# Side-chain changes in a minibinder for CheW

CheW is a bacterial chemotaxis protein, here from Bacillota, that couples chemoreceptors to the kinase CheA. The site is a largely hydrophobic stretch of strands and loops, bordered by polar and charged residues.

Target sequence: MTLDTANQYVEFGMGQEQYAIPIQDIHEIIRVQEITRLPHTPAFVEGVINLRGKIVPVISLRKRFGFEDIPLTKRTRIIVINRQDEKVGVLVDHVNKVVRIHDMQAPPERLGTLNGTFFEGIGKSDNGLVSVLKLEHLFEEAGS

Starting minibinder, 82 residues: SPNERVLVIYKDRLIVALKSAVEETIKEYENNPDVELTKKEVLEKVLEKGDLKALYRVLKGYMSKEDFEKMIEEVKEEVLNQ

A model of the two together, with the target as the first chain:
């Protein structure tokens, strides 16, 4: 393959930690718009948004990871992931930029307070260490 | 499981919340003068099968697929009967 897009990721943050998602899995990145809350759903499910006439569920990455919830800011973004014609929004603290990731290593069993099963690996960008998310596990409750 | 029993009790509340989101989306289509669709056609566009898969995926540990599908059909019925 002459194009190396498999090593391209969008780097984003929550608190002091940097994470990444493969760029080919990202449909778009938007500013937070009003989220219609769905009561009595798992805590990490924020609700749904209207994305140009489509109803898209939104999850909070902070709540998914058990981090302390914080107020939304002007830097808060929704990363809309598109996998196999399924769109899900992921609420993150901020988005940095597109990066290339090298030297991917298996995640430790625990990464800080997080189960390593959330991660595809730990790699290096030009900005330092970055944790690559395993998207399969973001949308389901842990241990199920 | 306890979560499935709890979701059965709260199904009507989920229907009301999702109906509100659907109705707001339908109003956006109705306010666009370039759209010549019936309410039923707009509703079908808003609830496209692909979007329903994503919503179920985030809810599947919380409700059965049968309950989810029934919820969606009840939302459709309530929106069309207004």
């Amino acid at each position: 393959m002459t194009l190396d897009t498999a090593n391209q990721y969008v780097e984003f943050g929550m608190g002091q930690e940097q994470y990444a998602i493969p760029i080919q899995d990202i449909h778009e990145i938007i500013r937070v718009q009003e989220i219609t809350r769905l009561p009595h759903t798992p805590a990490f499910v924020e609700g749904v948004i209207n994305l140009r006439g489509k109803i898209v569920p939104v999850i909070s990455l902070r709540k998914r990871f058990g981090f302390e919830d914080i107020p939304l800011t002007k830097r808060t973004r929704i990363i809309v992931i598109n996998r196999q014609d399924e769109k899900v929004g992921v609420l993150v603290d901020h988005v940095n930029k597109v990066v290339r990731i090298h030297d991917m290593q298996a995640p430790p069993e625990r990464l800080g307070t997080l189960n390593g099963t959330f991660f595809e690996g730990i790699g290096k960008s030009d900005n330092g260490l970055v944790s690559v998310l395993k998207l399969e596990h973001l949308f389901e409750e842990a241990g199920s | 499981s306890p979560n499935e029993r709890v979701l059965v009790i709260y199904k009507d509340r989920l229907i009301v919340a999702l109906k509100s989101a659907v109705e707001e989306t339908i109003k956006e289509y109705e306010n666009n003068p370039d759209v010549e669709l019936t309410k039923k056609e707009v509703l079908e566009k808003v609830l496209e099968k692909g979007d329903l898969k994503a919503l179920y995926r985030v809810l599947k540990g919380y409700m059965s697929k049968e309950d989810f599908e029934k919820m969606i059909e009840e939302v459709k019925e309530e929106v069309l009967n207004q």

The binder met CheW mainly through helices 1 and 3. Each variant was compared with the parent, meaning the best design up to that point. All structures and binding outcomes here were computed, and none was measured.

## Tyr62Trp

In helix 3, the binder's Tyr62 lay against CheW's His40, Thr41 and Pro42 and hydrogen-bonded to the His40 backbone. Tryptophan came out ahead in the prediction and was carried forward. It kept only the Pro42 contact, but helix 1 traded some contacts for new ones with CheW's Thr36, Arg37 and Pro39, so the benefit may have come from a shift in seating.

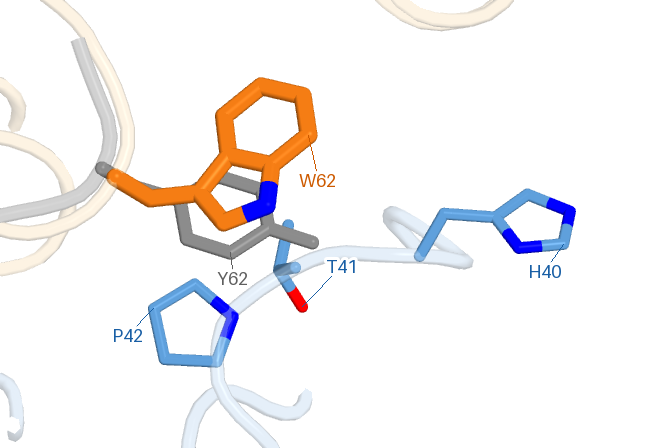
Tyr62Trp, with the old side chain gray, the new one orange, and CheW's His40, Thr41 and Pro42 blue. In every panel, a dashed line is a polar contact in that particular model; only those that persist from model to model count as bonds in the text.

## Tyr56Phe

The binder's Tyr56, in helix 3, had no consistent contact with CheW. Phenylalanine left the prediction about level and was not kept. It made no lasting contact either, suggesting that the hydroxyl mattered little.

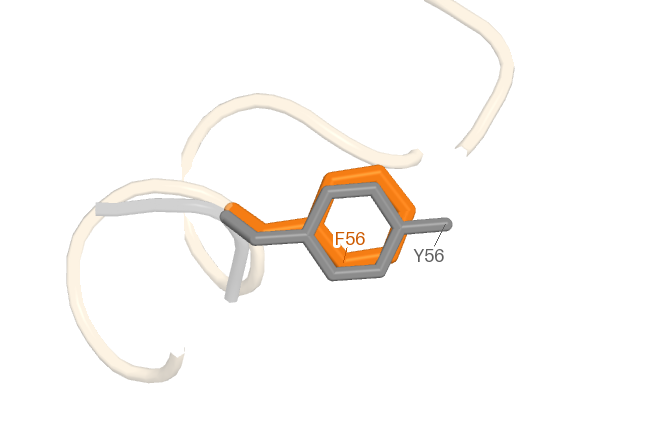
Tyr56Phe, with no CheW residue near enough to draw.

## Lys60Leu

Lys60 of helix 3 had formed a salt bridge with CheW's Glu140 at the start, but had no stable partner in this parent. Leucine was predicted to weaken binding greatly, and the variant could not be placed reliably. The parent's contacts do not explain this.

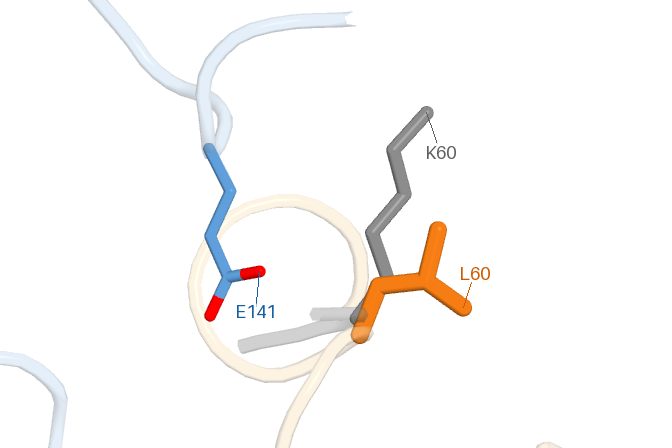
Lys60Leu beside CheW's Glu141.

## Tyr10Ile

On helix 1, Tyr10 touched CheW's Leu38 and Thr41 and hydrogen-bonded to the backbone of His40 and Thr41. The isoleucine variant came out far ahead in the prediction and became the parent. Ile10 nestled against CheW's Leu38 and Pro39, while the binder's Trp62 gained contact with CheW's His40. A compact hydrophobic fit apparently outweighed the lost hydrogen bonds.

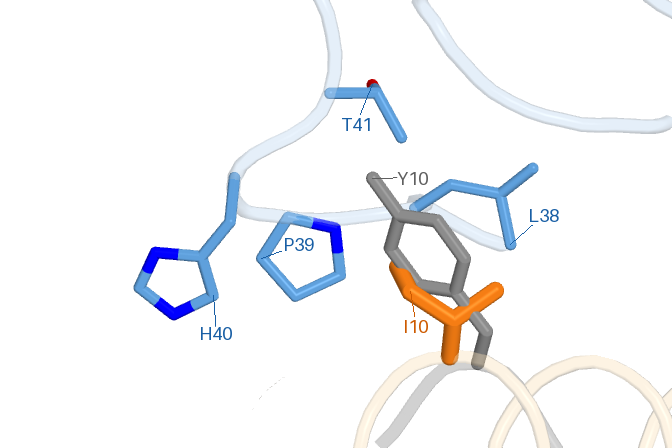
Tyr10Ile with CheW's Leu38, Pro39, His40 and Thr41.

## Leu14Met

Leu14 of helix 1 rested on CheW's Leu38 and Val48. Methionine made little computed difference, so leucine stayed. The new side chain reached the same partners, probably because it is similarly sized and also nonpolar.

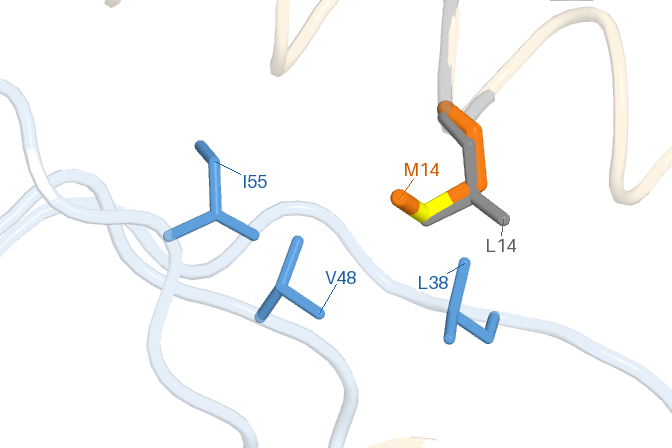
Leu14Met near CheW's Leu38, Val48 and Ile55.

## Ala54Asp

Ala54 of helix 3 sat against CheW's Pro57 and Glu86. Aspartate was computed to be highly unfavorable. It kept both contacts and hydrogen-bonded to the backbone of CheW's Lys87, but helix 1 lost contacts with CheW's Leu38 and Pro39. Extra bulk and charge may have nudged the binder out of position.

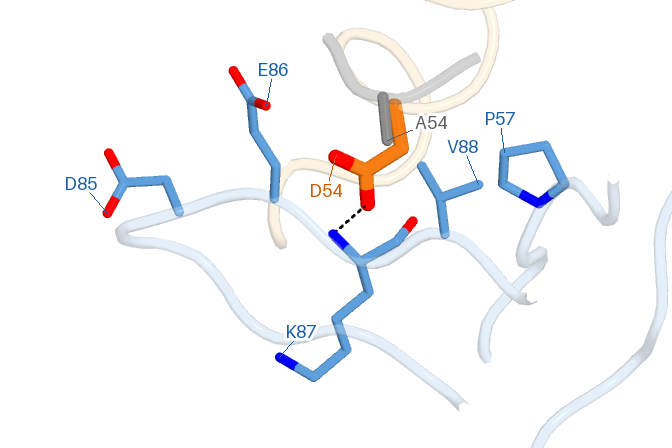
Ala54Asp among CheW's Pro57, Glu86, Lys87 and their neighbors.

## Val6Thr

Early in helix 1, Val6 touched CheW's His40. With threonine, predicted binding was essentially unchanged, and the parent stood. The contact persisted, plausibly because the two side chains share a shape.

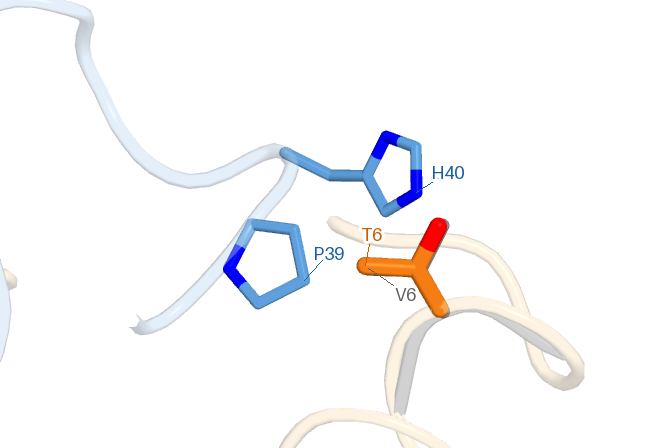
Val6Thr beside CheW's Pro39 and His40.

## Leu59Phe

Leu59 of helix 3 met CheW's Thr41 and Val45. Phenylalanine fell far behind in the prediction. The ring contacted CheW's Leu38 and Thr41, while the binder's Ile10, Leu14 and Ala17 all lost contacts. It may have crowded helix 1 aside.

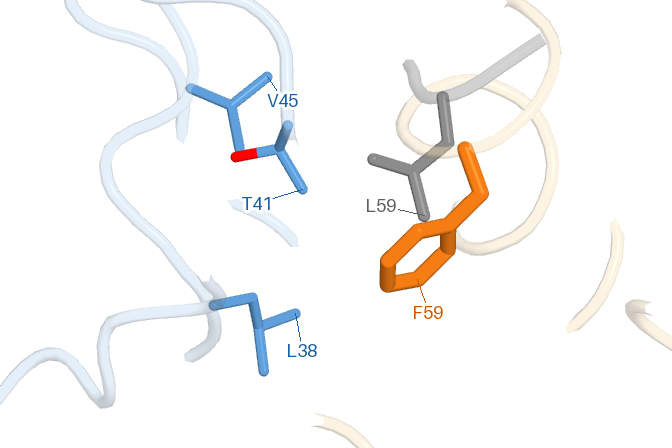
Leu59Phe with CheW's Leu38, Thr41 and Val45.

## Arg13Glu

Arg13 of helix 1 lay on CheW's Pro39 and hydrogen-bonded to the target backbone at Arg37. Glutamate was predicted to weaken binding. It only grazed that loop, likely because it is shorter and cannot donate a hydrogen bond to a backbone carbonyl.

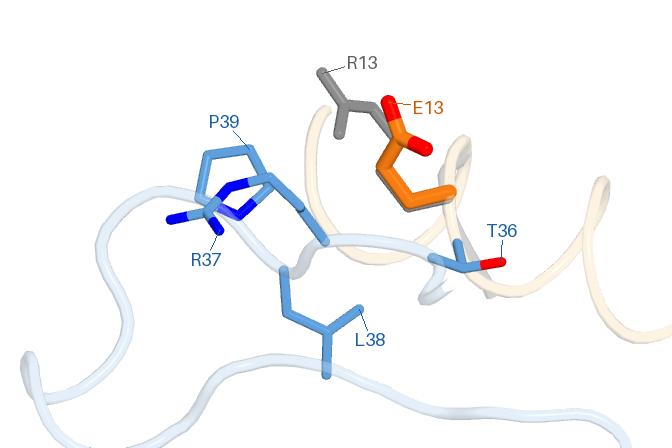
Arg13Glu alongside CheW's Thr36, Arg37, Leu38 and Pro39.

## Ala54Arg

The binder's Ala54, next to CheW's Pro57 and Glu86, was changed to arginine. This was computed to be very unfavorable, and no dependable binding arrangement emerged. Although arginine could in principle pair with that glutamate, there was probably too little room.

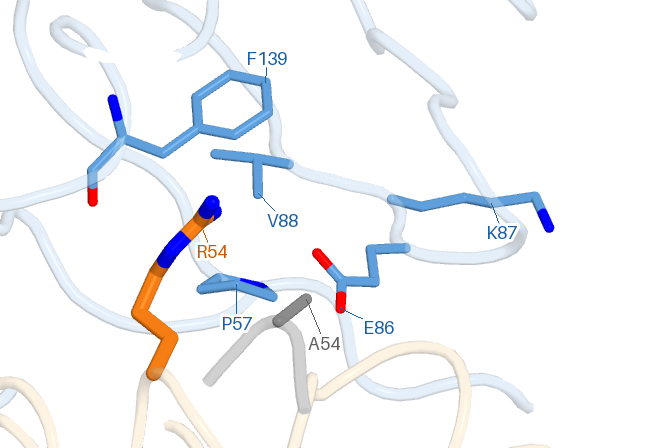
Ala54Arg overlaid on the parent's pose, near CheW's Pro57, Glu86 and Phe139.

## Ile10Gly

Glycine removed the binder's Ile10 side chain, which covered CheW's Leu38 and Pro39. The variant came out far behind in the prediction. Gly10 merely brushed CheW's His40, and the binder's Arg13 and Leu14 lost interactions too, suggesting that isoleucine helped anchor this stretch of helix.

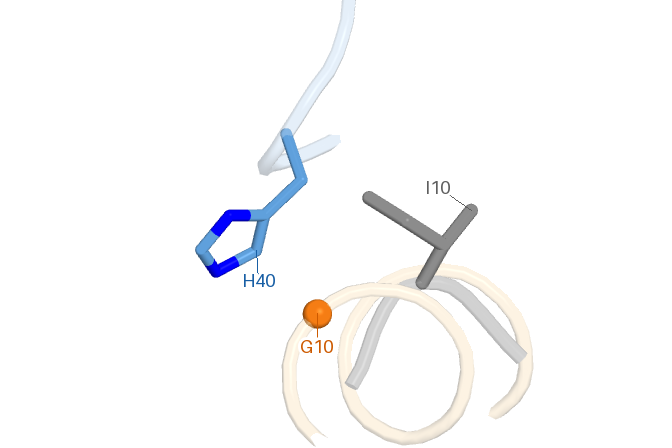
Ile10Gly near CheW's His40, with the parent overlaid on the variant's pose.

## Glu24Asp

Glu24 of helix 1 hydrogen-bonded to CheW's Asn50. Aspartate was computed to be roughly neutral and was not adopted. The bond survived, so a shorter reach seemed sufficient.

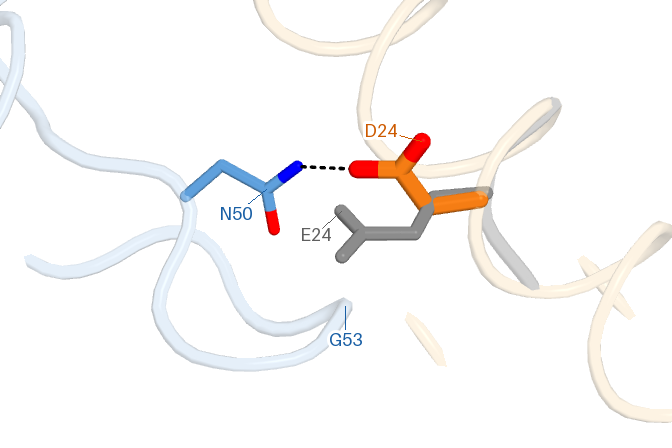
Glu24Asp with CheW's Asn50 and Gly53.

## Ala17Ser

Midway along helix 1, Ala17 contacted CheW's Thr36. Serine came out behind in the prediction. It only skimmed CheW's Thr36, Val48 and Ile55, perhaps because a hydroxyl is poorly suited to these largely nonpolar surroundings.

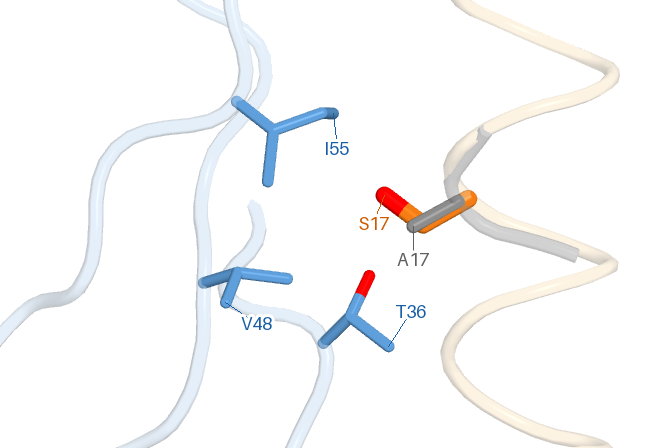
Ala17Ser facing CheW's Thr36, Val48 and Ile55.

## Ala54Lys

Lysine replaced the binder's Ala54, whose partners were CheW's Pro57 and Glu86. The change was predicted to weaken binding sharply, leaving the binder's placement uncertain. With acidic and basic replacements both faring badly, limited space seems a likelier cause than the sign of the charge.

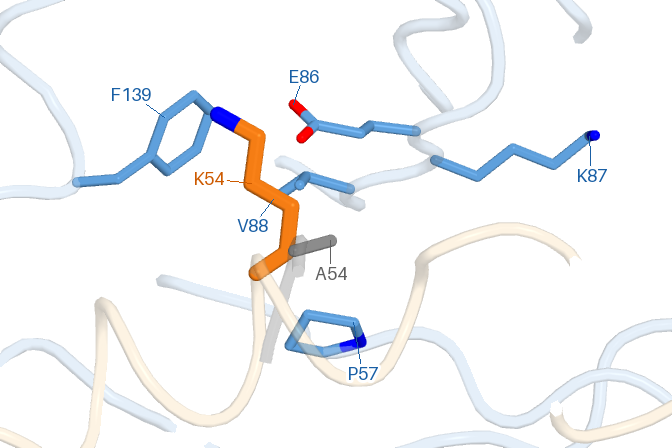
Ala54Lys near CheW's Pro57, Glu86 and Phe139.

## Leu55Ala

Leu55 of helix 3 made only glancing contact with CheW's Val48 and Pro57. Trimming it to alanine was computed to be strongly unfavorable, and no reliable complex was found. Such light contacts hardly explain the loss, though leucine may support the packing of the binder's own helices.

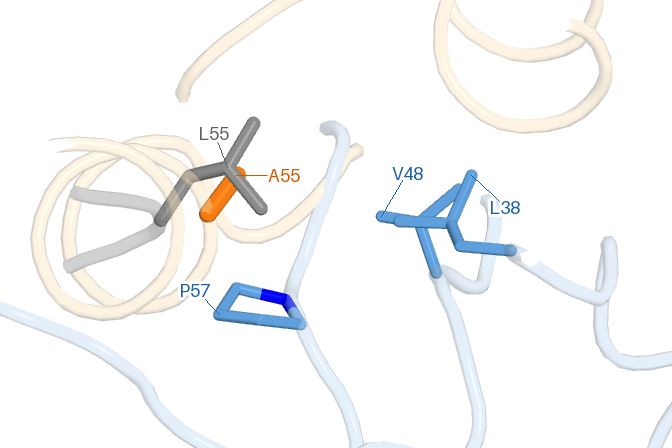
Leu55Ala overlaid on the parent's pose, with CheW's Leu38, Val48 and Pro57.

## Ile10Trp

The binder's Ile10, seated on CheW's Leu38 and Pro39, became tryptophan. The prediction put this variant far behind. Tryptophan touched CheW's Leu38 and Thr41 and hydrogen-bonded to the Pro39 backbone, but the binder's Val58 and Leu59 lost contacts. The large ring may have pushed helix 3 away.

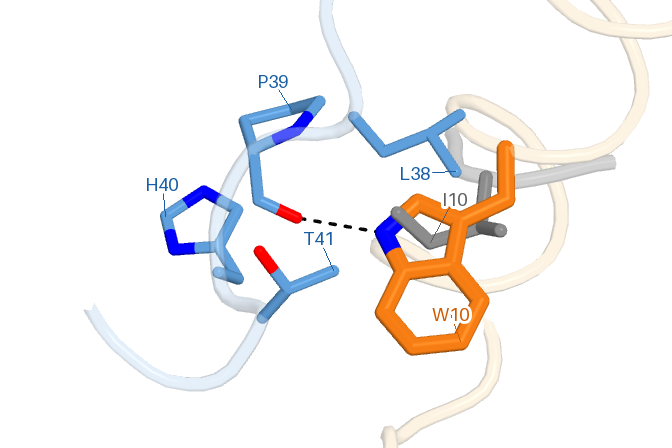
Ile10Trp with CheW's Leu38, Pro39, His40 and Thr41.

## Asp51Ser

Asp51 of helix 3 had only faint contact with CheW's Lys54, Ile55 and Asp85. Serine was predicted to strengthen binding and was kept. It hydrogen-bonded to the backbone of CheW's Ile55, and the binder's Glu48 gained contact with CheW's Lys54. A small, neutral hydroxyl probably approaches this strand more easily than a carboxylate.

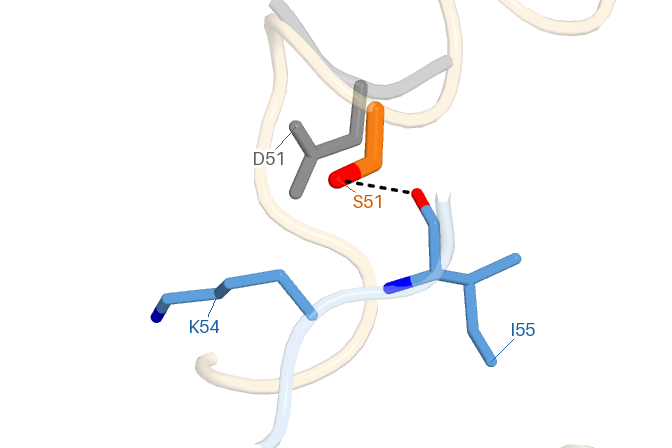
Asp51Ser beside CheW's Lys54 and Ile55.

## Tyr10Ile + Asp51Ser + Tyr62Trp

The best design overall combined these changes and came out far ahead of the start in the prediction, with a confidently modelled interface.

Final sequence: SPNERVLVIIKDRLIVALKSAVEETIKEYENNPDVELTKKEVLEKVLEKGSLKALYRVLKGWMSKEDFEKMIEEVKEEVLNQ

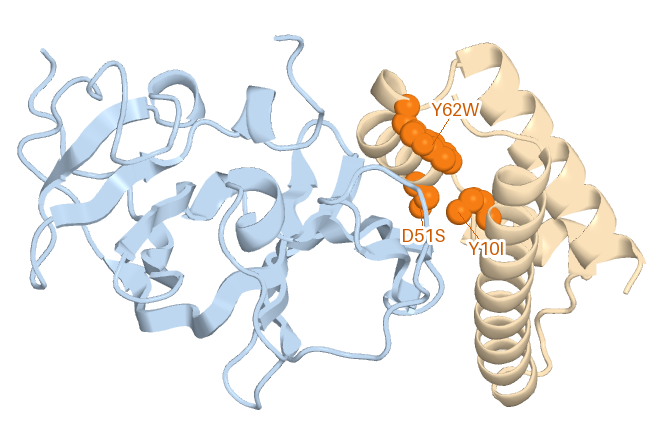
The final complex, with CheW pale blue, the binder pale orange and the changed side chains as orange spheres.

## What CheW wants from a binder

On helix 1, the predictions favored a closely fitted nonpolar face against CheW's Thr36, Leu38, Pro39 and Val48. That meant isoleucine at binder position 10, leucine or methionine at 14, and alanine at 17, with Arg13 bonding to the target backbone. Binder positions 6 and 24 tolerated conservative changes.

On helix 3, they favored serine at 51 for the backbone of CheW's Ile55, alanine at 54 against its Pro57 and Glu86, and leucine at 59 and tryptophan at 62 along its His40 to Pro42 loop. The binder's Leu55 and Lys60 were also worth keeping, despite sparse contacts when they were tested.

The predictions argued against aromatic rings at binder positions 10 and 59, glycine at 10, glutamate at 13, serine at 17, and larger, charged residues at 54. A new hydrogen bond did not compensate when hydrophobic packing was lost elsewhere.